# Reviewing an antibody Fv against an AsnC/Lrp ligand-binding domain

A tryptophan, flanked by a flexible-looking glycine and serine sequence and several acidic residues, was the landmark of this site. The target was a bacterial transcription regulator AsnC/Lrp ligand binding domain-containing protein, and the binder was an antibody Fv. All structures and outcomes here were predicted by models, and none was checked at the bench.

Target sequence: MMSAYVLVQLGDVSGWSDVDELHHALHAVSGVKTVHLLAGPTDIMLYVEAADQMGLVNVVAAVRGLKGVRSTDTRIVMPM

Starting Fv: VH: EVQLVESGGGLVKPGGSLKLSCAASGFTFSNYFMSWVRQTPEKRLEWVAMIWPNGSRTYYPDSVKGRFTISRDNAKNTLYLQMSSLRSEDTAMYYCARSTHQYSLDYWGQGTLVTVSA VL: DIQMTQSPASQSASLGESVTITCLASQTVSTYLAWYQQKPGKSPQLLIYAASNLADGVPSRFSGSGSGTKFSFKISSLQAEDFVSYYCQQHSSFPETFGGGTKLEIK

Here is the predicted structure of the unmutated complex.
Amino acid sequence: MMSAYVLVQLGDVSGWSDVDELHHALHAVSGVKTVHLLAGPTDIMLYVEAADQMGLVNVVAAVRGLKGVRSTDTRIVMPM
Amino acid sequence: EVQLVESGGGLVKPGGSLKLSCAASGFTFSNYFMSWVRQTPEKRLEWVAMIWPNGSRTYYPDSVKGRFTISRDNAKNTLYLQMSSLRSEDTAMYYCARSTHQYSLDYWGQGTLVTVSA
Amino acid sequence: DIQMTQSPASQSASLGESVTITCLASQTVSTYLAWYQQKPGKSPQLLIYAASNLADGVPSRFSGSGSGTKFSFKISSLQAEDFVSYYCQQHSSFPETFGGGTKLEIK
Repeated sequence: MMSAYVLVQLGDVSGWSDVDELHHALHAVSGVKTVHLLAGPTDIMLYVEAADQMGLVNVVAAVRGLKGVRSTDTRIVMPM
Repeated sequence: EVQLVESGGGLVKPGGSLKLSCAASGFTFSNYFMSWVRQTPEKRLEWVAMIWPNGSRTYYPDSVKGRFTISRDNAKNTLYLQMSSLRSEDTAMYYCARSTHQYSLDYWGQGTLVTVSA
Repeated sequence: DIQMTQSPASQSASLGESVTITCLASQTVSTYLAWYQQKPGKSPQLLIYAASNLADGVPSRFSGSGSGTKFSFKISSLQAEDFVSYYCQQHSSFPETFGGGTKLEIK
């Protein structure tokens, strides 16, 4: 099993309803475990889990496909 | 306790500039969205600016866009509104307000009066 | 921009009565609707958030309802201090917009 933090930058936001709709849609992506709106410089931080590397790619691809996501940056969790 | 104290209001001629300040205390300022709202002599309320907690995004209605700039200094717990190209219709009481996604404008300052008159 | 049409602009009532104030939005605002009270010479204070939730310390005689485009604000058992001004505000879309206000006057 792999886990990662996915840093998300919002696209154009035209109201609070846009942020809430994206928050709900992010929670609905399989493998997304937490969704947090941040003060910045990153707008949203996700914690994600996947079975393997391909699973992680698929989670990130689904996130990137959502309306309101400008960009993502994946930070894979290293074992301690 | 949450406190917001505006300052910098005054009398200014049309076309002039003025910078408002809002000193915040009693909460972690850098975690909150902040807004400016004005109230006209006719008692109408108009939202005029909002800024993201880290200052990365700002929003304005068309009535002030390009003339007003909201900014913040999180190290000083201070919100600002730089106003330029002022018009008589900008005459109002200007309120600093704390914004949250859920509650909208949950705490307001006492206001600072801006009068734009020839 | 979403226009908020608040009615009535002014309302007379007696102590102990109930009043209802209405806000209509030109487009859906879901439940992103707040109500504020403003006493003369003071700044507005939040009473209701998310259309129906009382802010902390707000008496239970105040209530809000609605979603989408039509919202109601009710004061039950009017007290003397309630004869002041009230505003609705949408924050679903930028620019955030206020209703025109309602001044509540004692009969």

HC and LC mark the binder's heavy and light chains, each numbered sequentially. Residues without a chain label belong to the target. In the starting design, the first lead, both chains surrounded Trp16, while the HC CDR-H2 loop reached toward Leu10, Ala39 and Asp43.

## 1. LC Y32D and S93A

With LC Y32D and S93A, predicted affinity was lower. In CDR-L1, LC Tyr32 had rested against Trp16, Ser17 and Asp20 and hydrogen-bonded to Asp20. Aspartate gave this up and placed a negative charge near Asp20, the likeliest cause. LC Ala93 remained as peripheral as the serine, and LC Ser92 lost a hydrogen bond to Ser17.

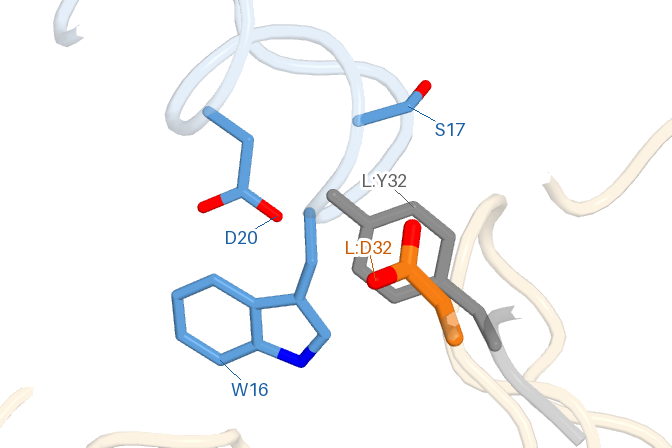
LC Y32D beside Trp16, Ser17 and Asp20, with the old side chain gray, the new one orange and target residues blue. The close-ups each come from a single predicted structure, whose polar contacts are dashed; the text goes by what most predictions agree on, which may be fewer bonds.

## 2. HC F33W and S99T

HC F33W and S99T were predicted to strengthen binding, and both were carried forward. The larger ring of HC Trp33, in CDR-H1, kept contact with Trp16 and also reached Leu37. HC Thr99 in CDR-H3 met Trp16, where serine had made no lasting contact, and HC Tyr103 settled against Asp20. Fuller packing around the target's indole plausibly helped, though neither change was made alone.

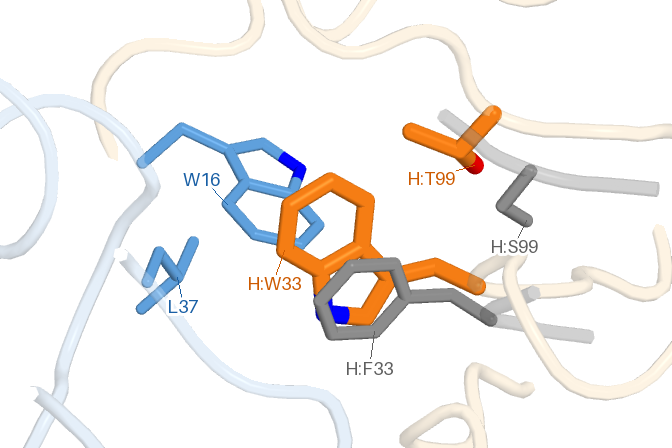
HC F33W and S99T with Trp16 and Leu37.

## 3. HC Y32S and Y103H, LC S30R and S92I

Combining HC Y32S and Y103H with LC S30R and S92I gave higher predicted affinity, and this design became the current lead. LC Arg30 formed a salt bridge to Glu21 from a previously idle position. LC Ile92 exchanged side-chain hydrogen bonding to Ser17 for packing, while keeping its main-chain bonds to Trp16 and Ser17. HC His103 matched the tyrosine's contacts with Trp16 and Asp20, HC position 32 stayed off the interface, and HC Trp52 gained contact with Val19. The new charge pair suited this acidic helix, but its share of the gain was unresolved.

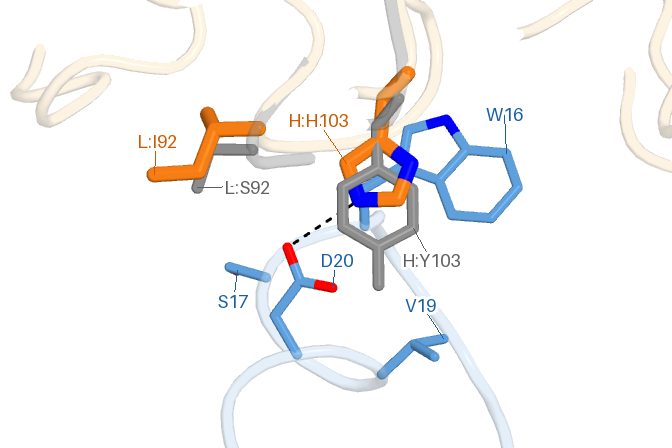
LC S92I and HC Y103H with Trp16, Ser17, Val19 and Asp20.

## 4. HC S30K, R57F and Y59L

Predicted affinity was much lower with HC S30K, R57F and Y59L. HC Arg57 had hydrogen-bonded to the backbone of Leu10 and Gly11 and paired with Asp43. Phenylalanine, lacking donors and charge, merely leaned on Asp12. HC Leu59 lost the tyrosine's hydrogen bond to the Val13 backbone, and HC Trp52 left Trp16 and Val19. HC position 30 stayed marginal. Losing the CDR-H2 polar anchors probably outweighed any relief from moving a positive charge away from Arg70.

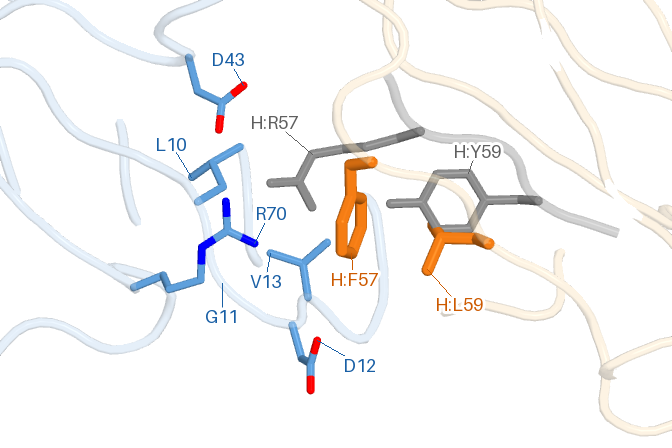
HC R57F and Y59L with Leu10, Gly11, Asp12, Val13, Asp43 and Arg70.

## 5. HC R57Y and LC F94Y

HC R57Y with LC F94Y was predicted to weaken binding greatly. HC Tyr57 hydrogen-bonded to Asp43 and the Leu10 backbone, but could not supply a salt bridge. In CDR-L3, LC Tyr94 lost the phenylalanine's contact with Trp16, as did HC Met50 and Trp52. The enclosure around that residue appeared to have loosened.

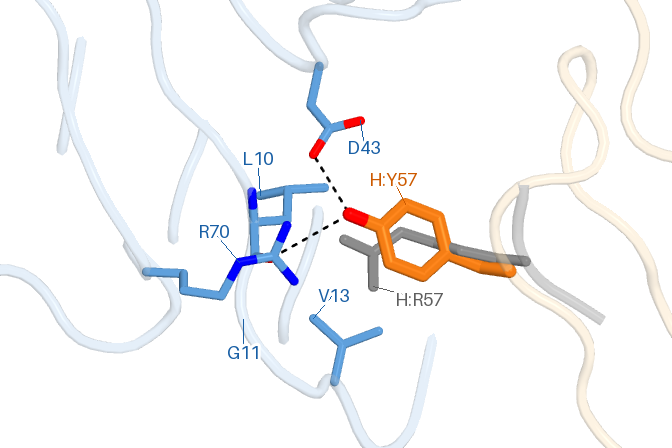
HC R57Y with Leu10, Gly11, Val13, Asp43 and Arg70.

## 6. HC M50I, LC Y32S and F94T

The design carrying HC M50I, LC Y32S and LC F94T was far inferior by the score. It could not be placed reliably on the target, so its contacts were unknown. All three original side chains had lined Trp16, and replacing two rings with small polar groups may have removed too much of that lining.

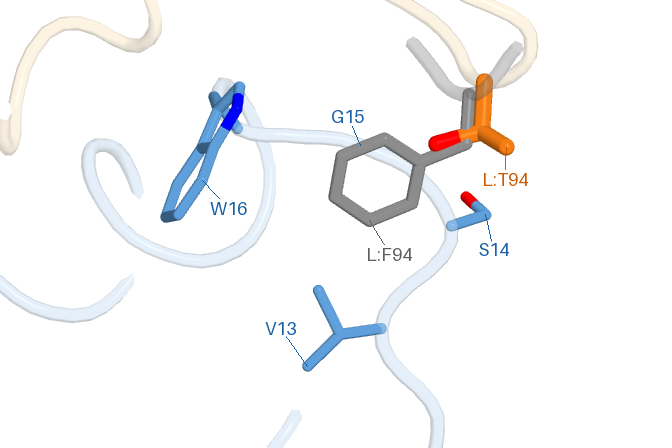
LC F94T, laid onto the earlier design's pose, with Val13, Ser14, Gly15 and Trp16.

## 7. HC N54D and Y59T, LC F94V

HC N54D and Y59T, together with LC F94V, left predicted affinity far lower. The binding geometry was again uncertain. In the current lead, HC Asn54 lay against Ala39 and Gly40, HC Tyr59 held Val13, and LC Phe94 covered Ser14 through Trp16. Short, branched replacements probably could not reach as far as the rings.

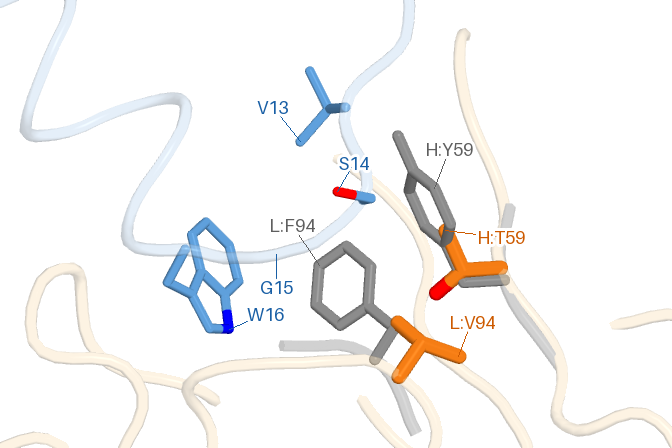
LC F94V and HC Y59T, laid onto the earlier design's pose, with Val13 through Trp16.

## 8. HC W33M and Y59F, LC S93P

A large weakening of binding was predicted for HC W33M, HC Y59F and LC S93P. No dependable arrangement emerged to explain it. The changes removed the ring that met Trp16 and Leu37, deleted the hydroxyl facing Val13, and put proline between CDR-L3 residues that bonded through their main chain. Any of these could have mattered.

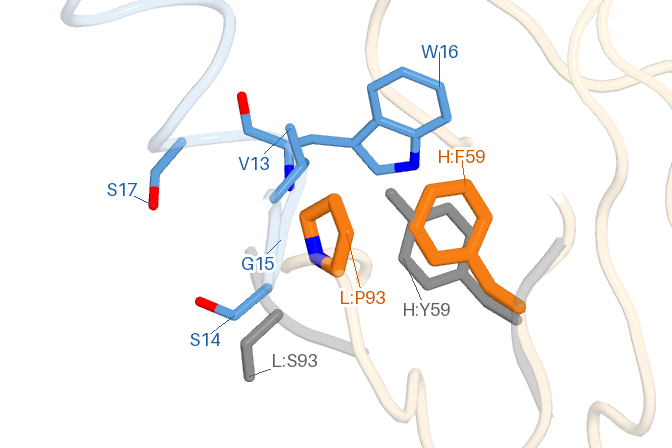
HC Y59F and LC S93P, laid onto the earlier design's pose, with Val13 through Ser17.

## 9. HC N54D and LC F94I

Pairing HC N54D with LC F94I gave much lower predicted affinity. HC Asp54 kept contact with Gly40 but not Ala39, and brought another negative charge to an acidic site. LC Ile94 preserved the main-chain bond to Ser14 yet no longer reached Trp16, suggesting that hydrophobicity alone was insufficient. HC Tyr59 also lost its hydrogen bond to Val13.

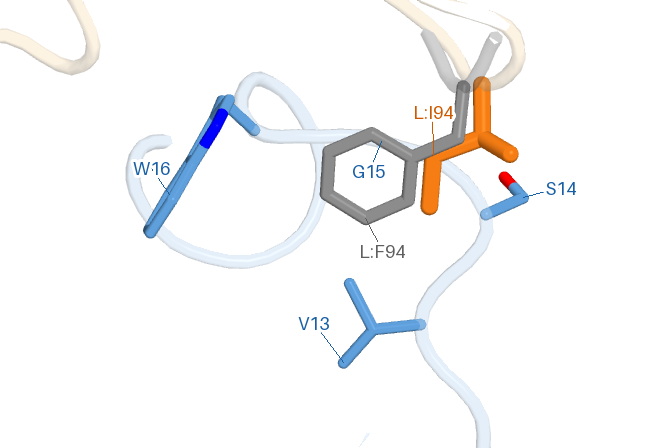
LC F94I with Val13, Ser14, Gly15 and Trp16.

## 10. HC H101S, LC V29I and S93R

With HC H101S, LC V29I and LC S93R, predicted affinity was higher, and all three entered the current lead. LC Ser93 had only skimmed the target, whereas arginine hydrogen-bonded to Ser14 and Ser17 and formed a salt bridge with Asp18. LC Phe94 also gained contact with Val13. Neither of the other positions engaged the target steadily before or after, making arginine the most plausible contributor, although it was not isolated.

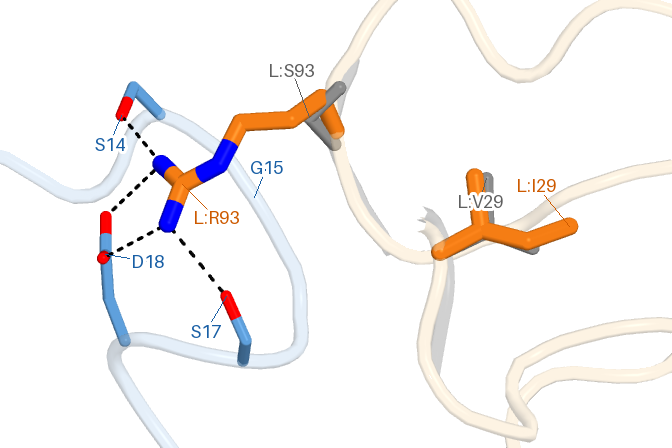
LC S93R and V29I with Ser14, Gly15, Ser17 and Asp18.

## 11. HC N31L and Y59K, LC Y32F and R93Y

HC N31L and Y59K plus LC Y32F and R93Y proved far inferior by the score. LC Tyr93 only brushed the residues that arginine had bonded to, and LC Phe32 lost contact with Asp20. HC Lys59 kept the Val13 interactions and added a salt bridge to Asp12, while HC position 31 remained peripheral. The added charge pair apparently could not offset the losses along the helix.

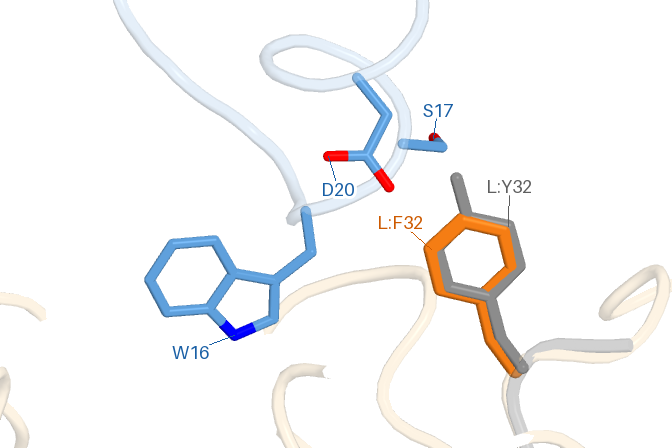
LC Y32F with Trp16, Ser17 and Asp20.

## 12. HC N31G and R57K, LC Y32L

HC N31G, HC R57K and LC Y32L were predicted to weaken binding. HC Lys57 retained the Asp43 salt bridge but lost the backbone hydrogen bonds to Leu10 and Gly11, which arginine's broader guanidinium group had supplied. LC Leu32 only grazed Asp20 and left Trp16 and Ser17. HC position 31 stayed at the fringe. Keeping charge or hydrophobicity without the original shape seemed inadequate.

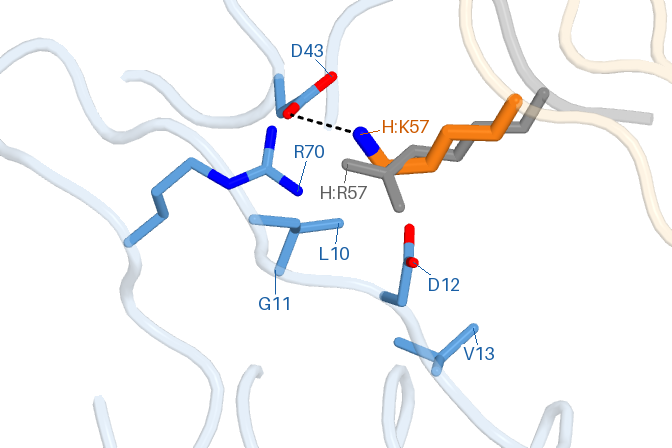
HC R57K with Leu10 through Val13, Asp43 and Arg70.

## 13. HC W33F and LC Y32F

Predicted affinity was lower for HC W33F with LC Y32F. Both phenylalanines touched the same target residues as their predecessors, and the only interaction lost was the hydrogen bond from LC Tyr32 to Asp20. That pointed to the hydroxyl, though the smaller ring at HC position 33 may also have contributed.

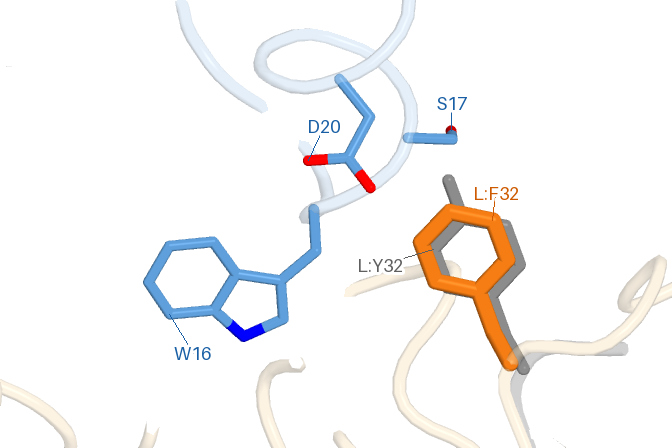
LC Y32F with Trp16, Ser17 and Asp20.

## 14. HC R57L, LC Y32D and F94Y

Together, HC R57L, LC Y32D and LC F94Y were predicted to weaken binding severely. The modelled complex was too uncertain to yield contacts. Leucine could not reproduce the arginine's polar bonds, aspartate risked repelling Asp20, and tyrosine altered a ring that had covered Val13 through Trp16.

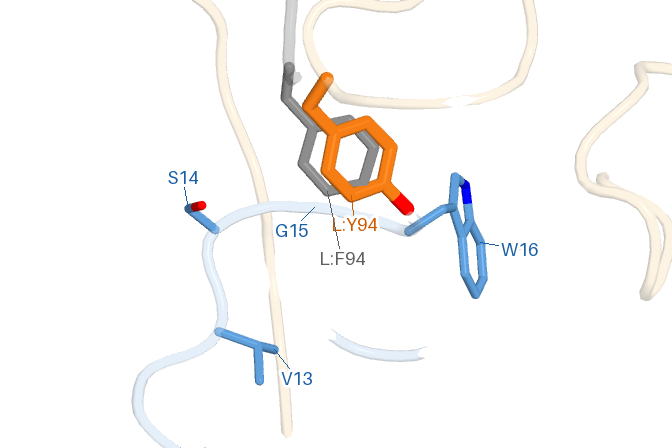
LC F94Y with Val13, Ser14, Gly15 and Trp16.

## 15. LC F94W and E96V

LC F94W with E96V was inferior by the score. LC Trp94 kept the phenylalanine's contacts, but LC Val96 could not accept the hydrogen bond from Trp16 that glutamate had. HC Tyr59 lost Val13 and HC Trp52 lost Val19, perhaps because the bulkier ring disturbed its neighbors.

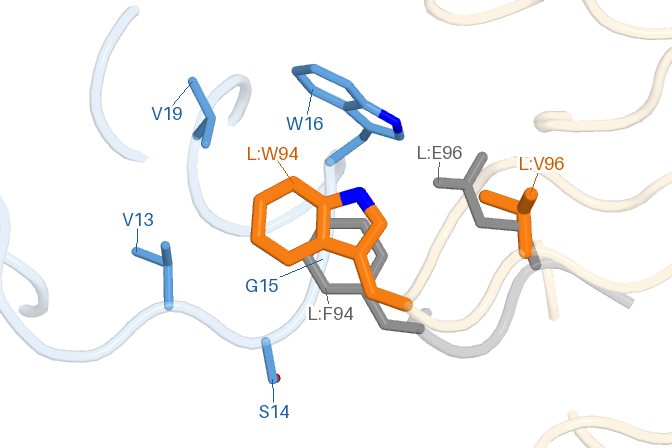
LC F94W and E96V with Val13 through Trp16 and Val19.

## 16. HC N54H and Y59F, LC Y32K

For HC N54H, HC Y59F and LC Y32K, predicted affinity was lower. HC His54 shifted its packing toward Gly40 and Pro41, and HC Phe59 touched Val13 without hydrogen-bonding to it. LC Lys32 paired with Asp20 but abandoned Trp16 and Ser17. HC His103 lost its bond to Asp20, and HC Thr99 left Trp16. Complementary charge seemed a poor substitute for the tyrosine ring.

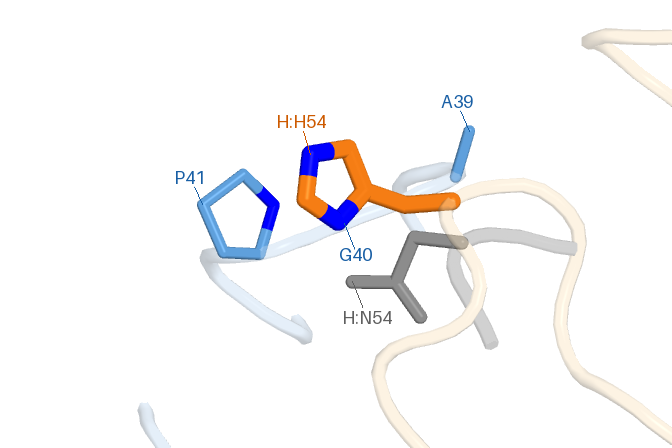
HC N54H with Ala39, Gly40 and Pro41.

## The final lead and what the target favors

Design 10 was the best overall, with a confidently modelled interface and far higher predicted affinity than the start. It carried HC Y32S, F33W, S99T, H101S and Y103H, and LC V29I, S30R, S92I and S93R.

Final Fv: VH: EVQLVESGGGLVKPGGSLKLSCAASGFTFSNSWMSWVRQTPEKRLEWVAMIWPNGSRTYYPDSVKGRFTISRDNAKNTLYLQMSSLRSEDTAMYYCARTTSQHSLDYWGQGTLVTVSA VL: DIQMTQSPASQSASLGESVTITCLASQTIRTYLAWYQQKPGKSPQLLIYAASNLADGVPSRFSGSGSGTKFSFKISSLQAEDFVSYYCQQHIRFPETFGGGTKLEIK

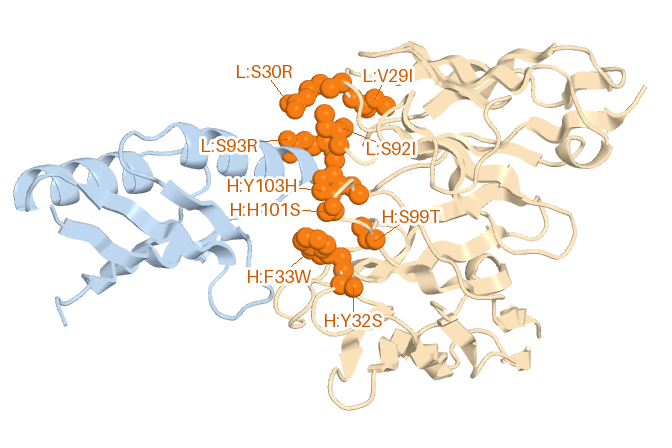
The whole final complex, with the target pale blue, the binder pale orange and side chains that differ from the start as orange spheres.

The predictions favored enclosing Trp16 with large, mostly aromatic side chains: HC Trp33, Met50 and Trp52, and LC Tyr32 and Phe94. HC Thr99 and His103 filled in around them, and LC Glu96 supplied a hydrogen-bond acceptor.

Around that core, they favored donors and positive charge facing the acidic residues. LC Arg30 met Glu21, LC Arg93 met Asp18, and LC Tyr32 and HC His103 bonded to Asp20. HC Arg57 joined Asp43 to the Leu10 and Gly11 backbone, while HC Tyr59 and Asn54 bonded to the backbone of Val13 and Ala39.

Because changes always came in groups, these preferences were inferences. The predictions argued against aspartate at LC position 32 or HC position 54, shrinking the rings around Trp16, removing the hydroxyls of LC Tyr32 and HC Tyr59, and trading existing packing or hydrogen bonds for charge alone. Every design that replaced LC Tyr32, LC Phe94, HC Asn54, HC Arg57 or HC Tyr59 had lower predicted affinity than its lead.